The target is a single-stranded DNA-binding protein from Sutterellaceae.

Target sequence: MNDYTPFNNAIVVYKEATVSQIVPKSGPRAGQKTSVVEFKAYRPEFEKKADGTFEKKDSKFFTVQYYGSEVSAKRIAAGIKEGMTLEVRGEVREKQFTGKDGKTMTENVIAAKGIAVSLNQPGLEVQFTKQKQQQKGQER

Starting design, a 66-residue helical minibinder: MDEMIESVAESLDPKYRKDAKRVIRRLLKAGYDDYDALYYAYSAFEGLEEGRPGAYKIVMKFLEAQ

The two are predicted to dock like this:
Amino acid sequence: MNDYTPFNNAIVVYKEATVSQIVPKSGPRAGQKTSVVEFKAYRPEFEKKADGTFEKKDSKFFTVQYYGSEVSAKRIAAGIKEGMTLEVRGEVREKQFTGKDGKTMTENVIAAKGIAVSLNQPGLEVQFTKQKQQQKGQER
Amino acid sequence: MDEMIESVAESLDPKYRKDAKRVIRRLLKAGYDDYDALYYAYSAFEGLEEGRPGAYKIVMKFLEAQ
């Protein structure tokens, strides 16, 4: 039930993010809107052997979930595109579900605490966008 | 080096093996270590095999600019 283990690894987005909202019905945050960013990703896996060669292992597949404010969730989701590598820090658990054929299937679900883009990954350019036009553009 | 590249390329669709090996070699030349070069190459070609070209496009555009 509580099979969370630490996760901190690079994963490749294979399905763009969605944003949804929940309003808990009970508990200490009942009535508070919470946004959920969700995307699908995978990680190619390899084993380095003693002779210096690598063996390709089955890729692992993940559903990544991040909880935040609506503004933060929309900003984060807008930055997530299919094919990107993201470094995700958080906790991972195995979740079971029943497939269409009645078979028990497993899914790795990451409760993300941090989502990062490595500056040295190929092909992505990262820009720091200041909110300067909102602060300075409010001329009275 | 070549032995590492050949051993991993066998897991890919034959039509991509030559291109994947070339990409791995070019990523190594660009400064990535062997695990990362394999990771990024496999992200690209495994995605392409499954009809998800985003990682492939990203990696190839990077290499074009080298």
């Amino acid at each position: 039930m509580n099979d969370y283990t630490p996760f901190n690894n690079a994963i490749v987005v294979y399905k763009e993010a969605t944003v949804s909202q929940i309003v808990p019905k009970s508990g200490p945050r009942a009535g508070q809107k919470t946004s959920v960013v969700e995307f699908k990703a995978y990680r190619p896996e390899f084993e380095k052997k003693a002779d210096g060669t690598f063996e390709k292992k089955d890729s692992k597949f993940f559903t990544v979930q991040y909880y935040g404010s609506e503004v933060s969730a929309k900003r984060i989701a807008a930055g997530i595109k299919e094919g990107m590598t993201l470094e995700v820090r958080g906790e991972v658990r195995e979740k079971q579900f029943t497939g269409k054929d009645g078979k028990t299937m497993t899914e790795n679900v990451i409760a993300a605490k941090g989502i990062a883009v490595s500056l040295n990954q190929p092909g992505l350019e990262v820009q720091f966008t200041k909110q300067k036009q909102q602060q300075k553009g409010q001329e009275r | 080096m070549d032995e590492m590249i050949e051993s991993v390329a066998e897991s890919l669709d034959p039509k991509y093996r030559k291109d994947a090996k070339r990409v791995i070699r070019r990523l190594l030349k660009a400064g990535y270590d062997d695990y990362d070069a394999l990771y990024y190459a496999y992200s690209a070609f495994e995605g392409l095999e499954e009809g998800r070209p985003g990682a492939y496009k990203i990696v190839m555009k990077f290499l074009e600019a080298q």

The site spans target strands carrying Val12, Tyr14, Tyr42, Phe46 and Phe54, along with loop residues such as Pro44, Glu82 and Pro122. Every structure and binding outcome here comes from computation, not experiment. Each trial changes the incumbent, the best design so far.

## Trial 1: positions 35 and 54

What does Y35V+G54Y do to the starting design?

Prediction: The pair is tolerated, without gain, so the start remains the incumbent. In helix 3, Val35 touches target Phe54 where tyrosine touched Phe46. In helix 4, Tyr54 rests against target Glu82, replacing glycine's backbone hydrogen bond. These exchanges may roughly balance.

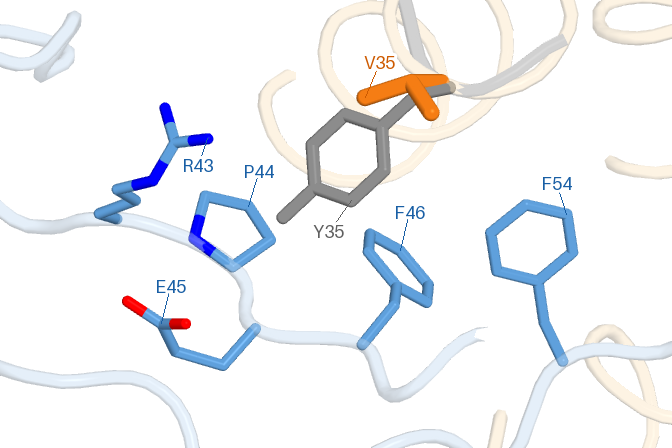
Y35V near target Arg43, Phe46 and Phe54, with the old side chain gray, the new one orange and target residues blue. Throughout, dashed lines are the polar contacts of just the one model drawn; the discussion ignores those that don't recur across predictions.

## Trial 2: position 55

Does helix 4 benefit from A55H?

Prediction: Binding is far better, and A55H is kept. Alanine touches only target Gly83, whereas histidine also reaches Val12 and hydrogen-bonds to the Gly83 backbone. Its ring probably suits this spot by covering nonpolar surface while satisfying a polar backbone group.

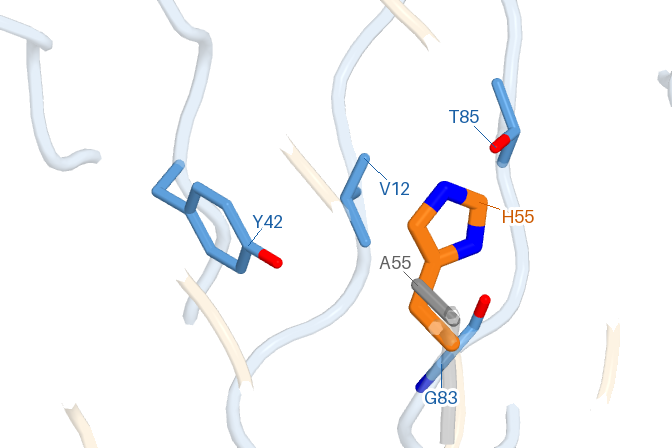
A55H beside target Val12, Tyr42, Gly83 and Thr85.

## Trial 3: positions 27, 43 and 62

What follows from the added aromatic bulk of L27F+S43Y+F62W?

Prediction: Affinity is far lower. Binder Phe27 gains contact with target Pro122, but Trp62 loses target Gly123. In helix 3, Tyr43 reaches target Val12 while giving up serine's packing and backbone hydrogen bond with target Tyr42. Crowding is plausible, though no single change can be blamed.

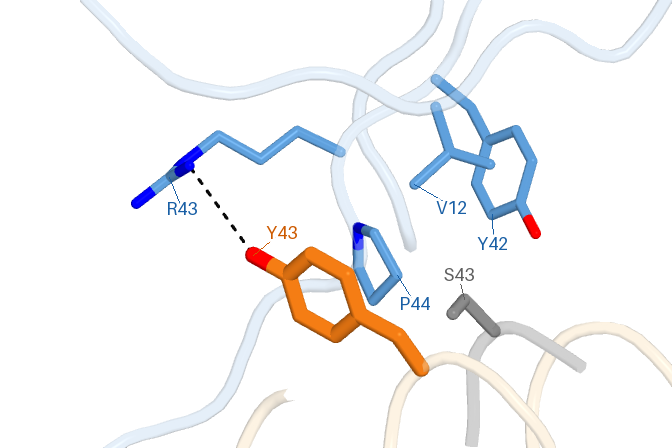
S43Y near target Val12, Tyr42 and Pro44.

## Trial 4: position 42

How does Y42R in the binder's helix 3 fare?

Prediction: It is severely damaging. The tyrosine lies against target Pro44, Phe46 and Lys56, while the arginine variant cannot be placed reliably. A likely reason is that a positive charge replaces a ring beside nonpolar surface and a lysine.

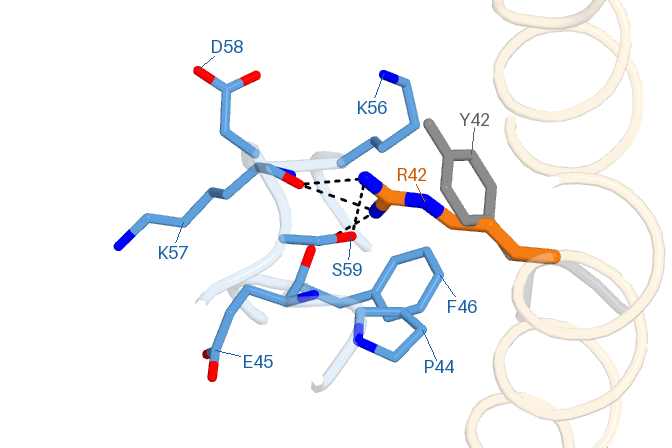
Y42R with target Pro44, Phe46 and Lys56.

## Trial 5: position 52

And R52F, in the loop before helix 4?

Prediction: This variant binds far worse. Binder Arg52 lies against target Tyr14 and Glu82, where a long, positive side chain is a reasonable fit. The variant has no dependable bound structure, so contacts cannot explain the loss.

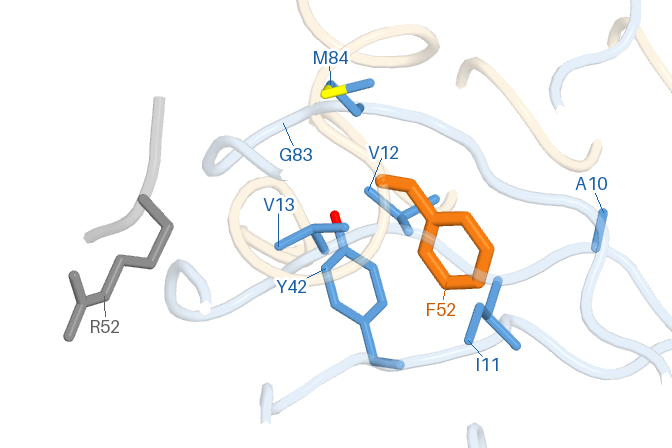
R52F laid onto the earlier design's pose, with target Val12, Tyr42 and Gly83.

## Trial 6: positions 46, 55 and 59

Does the more hydrophobic face of E46M+H55V+V59F help?

Prediction: It greatly impairs binding. Met46 loses glutamate's hydrogen bond to target Ser59, and Val55 loses both target Val12 and the bond to the Gly83 backbone. New packing, including Phe59 against target Pro122, apparently cannot compensate.

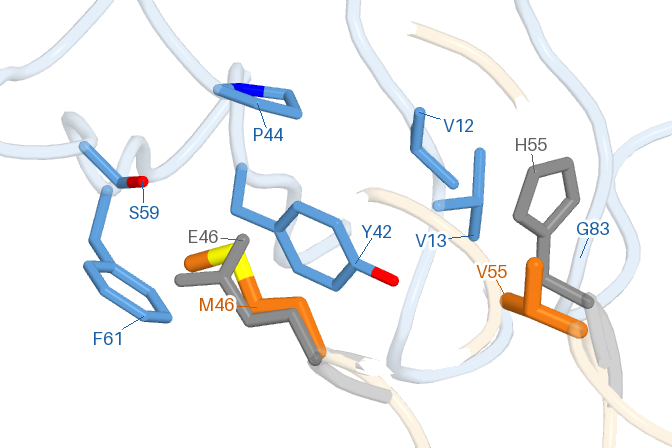
H55V and E46M with target Val12, Ser59, Phe61 and Gly83.

## Trial 7: positions 2, 41 and 65

What about D2E+A41G+A65S, spread over three helices?

Prediction: The changes are harmless but bring no advantage, and the incumbent stays. None of these positions makes lasting contact with the target before or after, which probably explains the indifference.

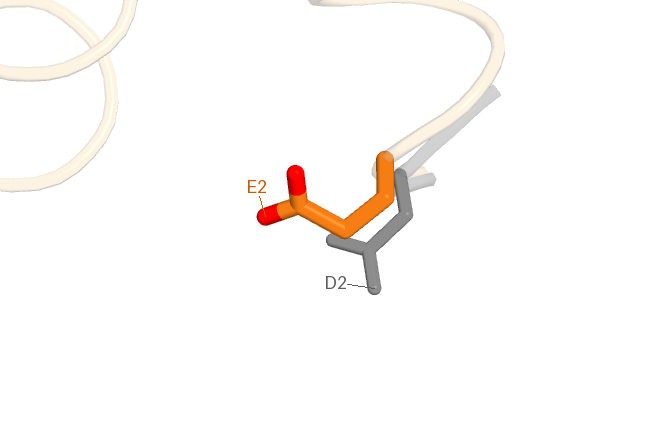
D2E, with no target residue near enough to draw.

## Trial 8: position 35

What happens when Y35E puts an acid on helix 3?

Prediction: Affinity is lower. Binder Tyr35 hydrogen-bonds to target Arg43 and touches Phe46 and Phe54. Glutamate could in principle pair with that arginine, but it holds no stable contact, and the ring's packing is gone.

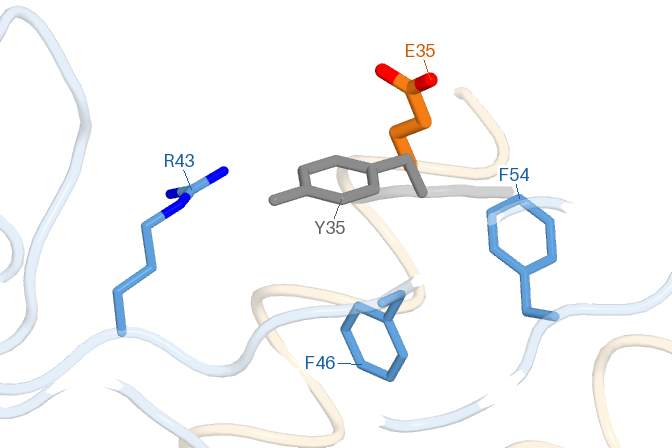
Y35E near target Arg43, Phe46 and Phe54.

## Trial 9: positions 4, 27 and 52

Is M4N+L27Y+R52I an improvement?

Prediction: The combination is very harmful. Asn4 trades methionine's packing against target Phe54 for a hydrogen bond to its backbone, and Tyr27 reaches target Pro122. Ile52 still touches target Tyr14 and Glu82, but nearby binder Gly54 loses its bond to Glu82. The contacts single out no cause.

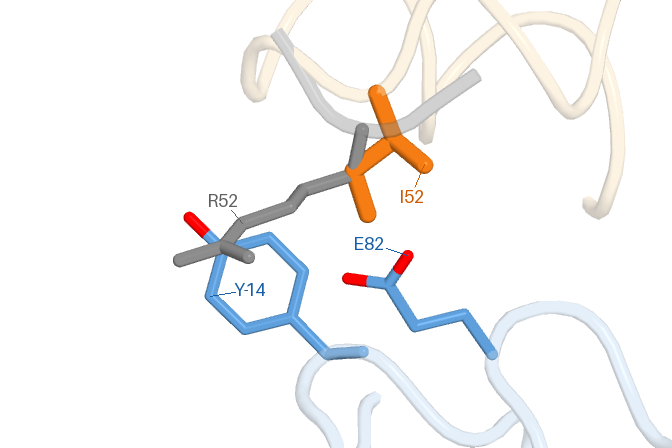
R52I beside target Tyr14 and Glu82.

## Trial 10: position 4

How does helix 1 respond to M4K?

Prediction: Binding is far worse. Methionine touches target Thr53 and Phe54. Lysine retains Phe54 but brings its charge close to target Lys48, and binder Tyr35 loses its bond to target Arg43. Repulsion may unsettle this end of the interface.

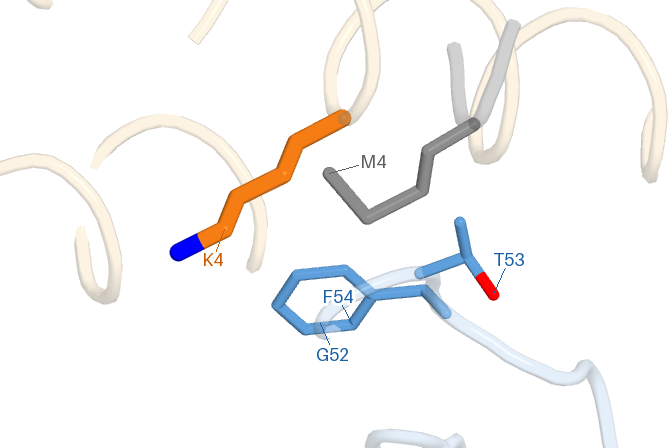
M4K near target Gly52, Thr53 and Phe54.

## Trial 11: positions 11 and 39

What comes of S11H+Y39F?

Prediction: The pair improves binding, and both changes carry forward. His11 rests against target Lys56, which serine only grazes. Phe39 keeps tyrosine's packing against target Ala10, Val12, Arg43 and Pro44, without the hydrogen bonds to the Ala10 and Ile11 backbone. The hydroxyl seems dispensable, though either change could supply the gain.

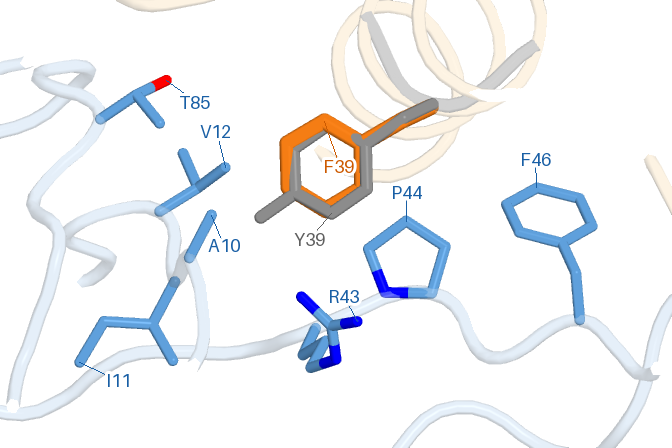
Y39F among target Ala10, Val12, Arg43 and Pro44.

## Trial 12: positions 4 and 55

Where does M4S+H55F lead?

Prediction: Affinity is much lower. Ser4 hydrogen-bonds to the target's Phe54 backbone but leaves Thr53. Phe55 touches only target Gly83, losing Val12 and the backbone bond, just as valine does. This suggests that a ring alone cannot replace histidine, although the changes are not separated.

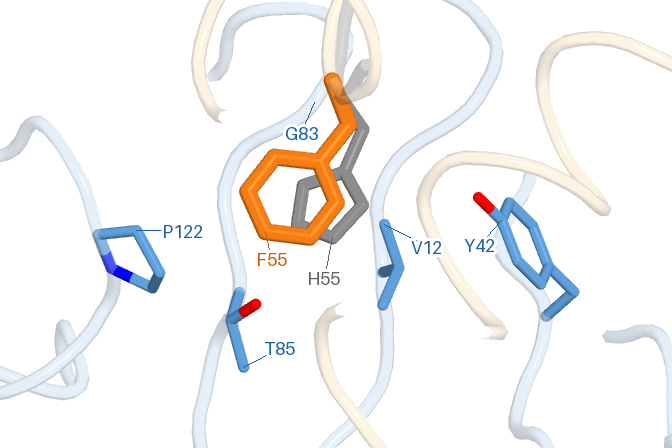
H55F near target Val12, Gly83 and Thr85.

## Trial 13: position 38

Does L38R suit helix 3?

Prediction: The variant binds worse. Arginine still touches target Phe46 and Phe54, as leucine does, but binder Tyr35 loses contact with Phe46. A compact hydrophobic side chain probably fits these rings better than a long, charged one.

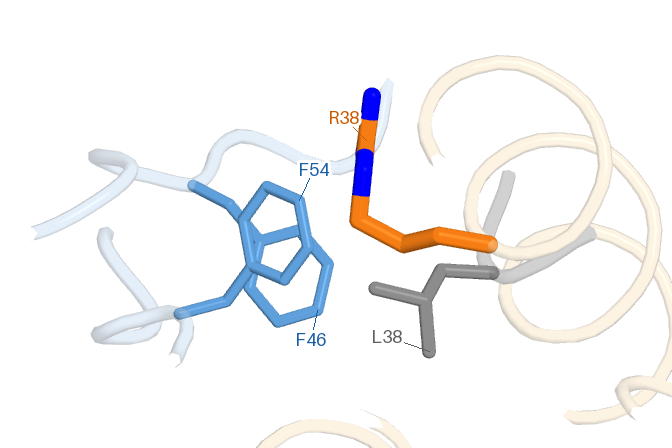
L38R beside target Phe46 and Phe54.

## Trial 14: positions 35, 42 and 43

What does Y35L+Y42W+S43W do to the same helix?

Prediction: It is highly damaging, and no trustworthy bound arrangement emerges. The original residues together cover target Pro44, Phe46 and Phe54 and hydrogen-bond to target Tyr42 and Arg43. Adjacent tryptophans may be too large here, but that remains conjecture.

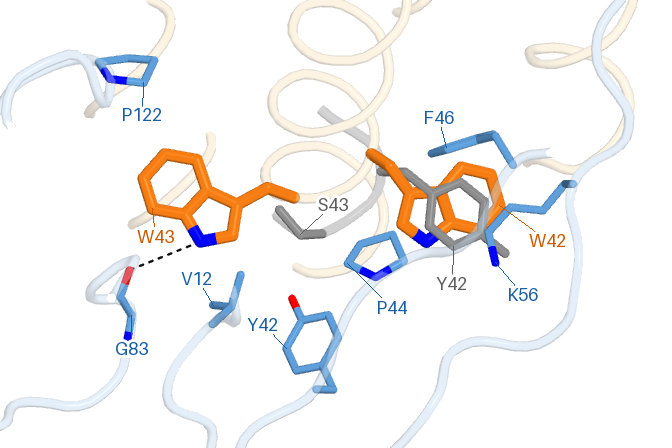
Y42W and S43W with target Tyr42, Pro44, Phe46 and Lys56.

## Trial 15: positions 4, 52 and 54

How does M4S+R52F+G54A compare with the incumbent?

Prediction: It is advantageous, and all three changes are kept. Ser4 bonds to the target's Phe54 backbone. Phe52 stays against target Tyr14 and removes arginine's charge from beside target Lys15. Ala54 touches target Glu82 in place of glycine's backbone bond. Since R52F alone is very harmful in an earlier incumbent, its effect appears to depend on its surroundings.

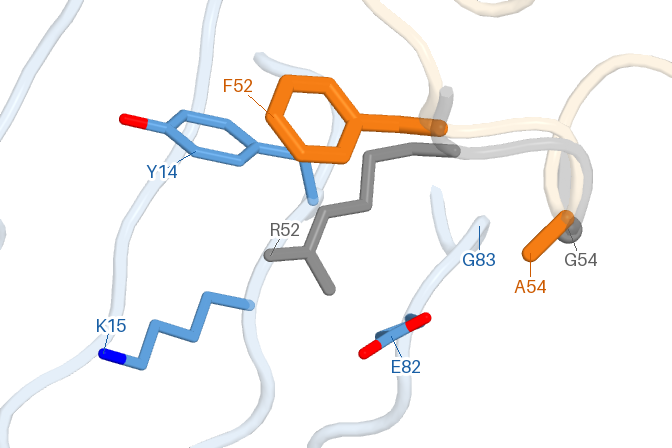
R52F and G54A near target Tyr14, Lys15 and Glu82.

## Trial 16: position 54

What if A54G restores the glycine?

Prediction: Affinity is far lower, so Ala54 stays. The backbone hydrogen bond to target Glu82 returns, but alanine's packing disappears. This isolates the methyl group as important in this design, perhaps through that contact or by steadying helix 4. It may also explain why Phe52 fares poorly alongside Gly54 in trial 5.

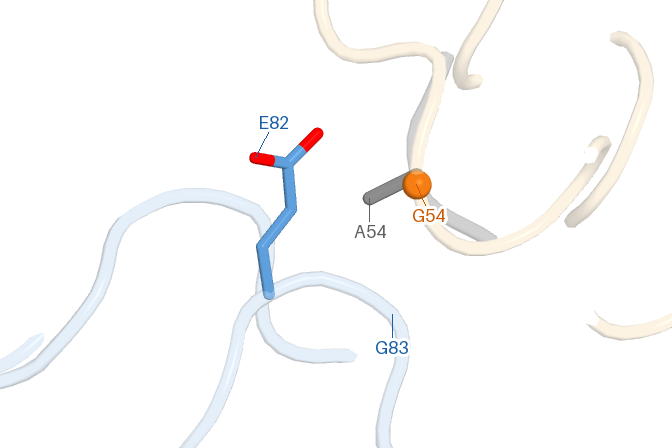
A54G beside target Glu82 and Gly83.

## Trial 17: positions 38 and 58

Is L38D+I58Y helpful?

Prediction: The pair impairs binding. Tyr58 keeps isoleucine's contact with target Gly83 and adds Gly123, but binder Asp38 and Ser4 both lose target Phe54. As with L38R, a charge beside the target's phenylalanines is a plausible cause, though it is not isolated here.

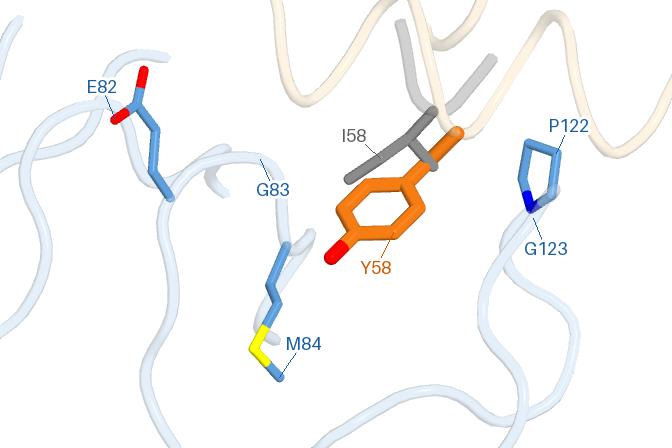
I58Y near target Gly83, Pro122 and Gly123.

## What the target wants

The best design comes from trial 15. It carries M4S+S11H+Y39F+R52F+G54A+A55H and is predicted to bind far better than the start.

Final sequence: MDESIESVAEHLDPKYRKDAKRVIRRLLKAGYDDYDALFYAYSAFEGLEEGFPAHYKIVMKFLEAQ

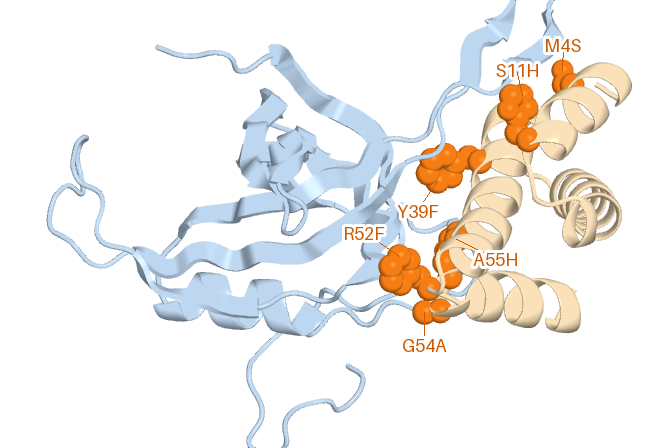
The final complex, with the target pale blue, the binder pale orange and side chains that differ from the start as orange spheres.

The predictions favor an aromatic and hydrophobic face on binder helix 3. Tyr35, Leu38 and Tyr42 cover the target's Pro44, Phe46 and Phe54, while binder Phe39 reaches target Ala10 and Val12. Small Ser43 and hydrogen-bonding Glu46 also seem worth keeping in the binder, though they are tested only in combinations.

On helix 4, the clearest preferences are His55, which combines packing with a bond to the target's Gly83 backbone, and Ala54, at least when the binder carries Phe52. Binder Ser4 and His11 fit at the edge, with their individual value unresolved.

The predictions disfavor lysine at binder position 4, charged replacements at 35, 38 and 42, and combinations that put bulky rings at 43 or remove the hydrogen bond at 55.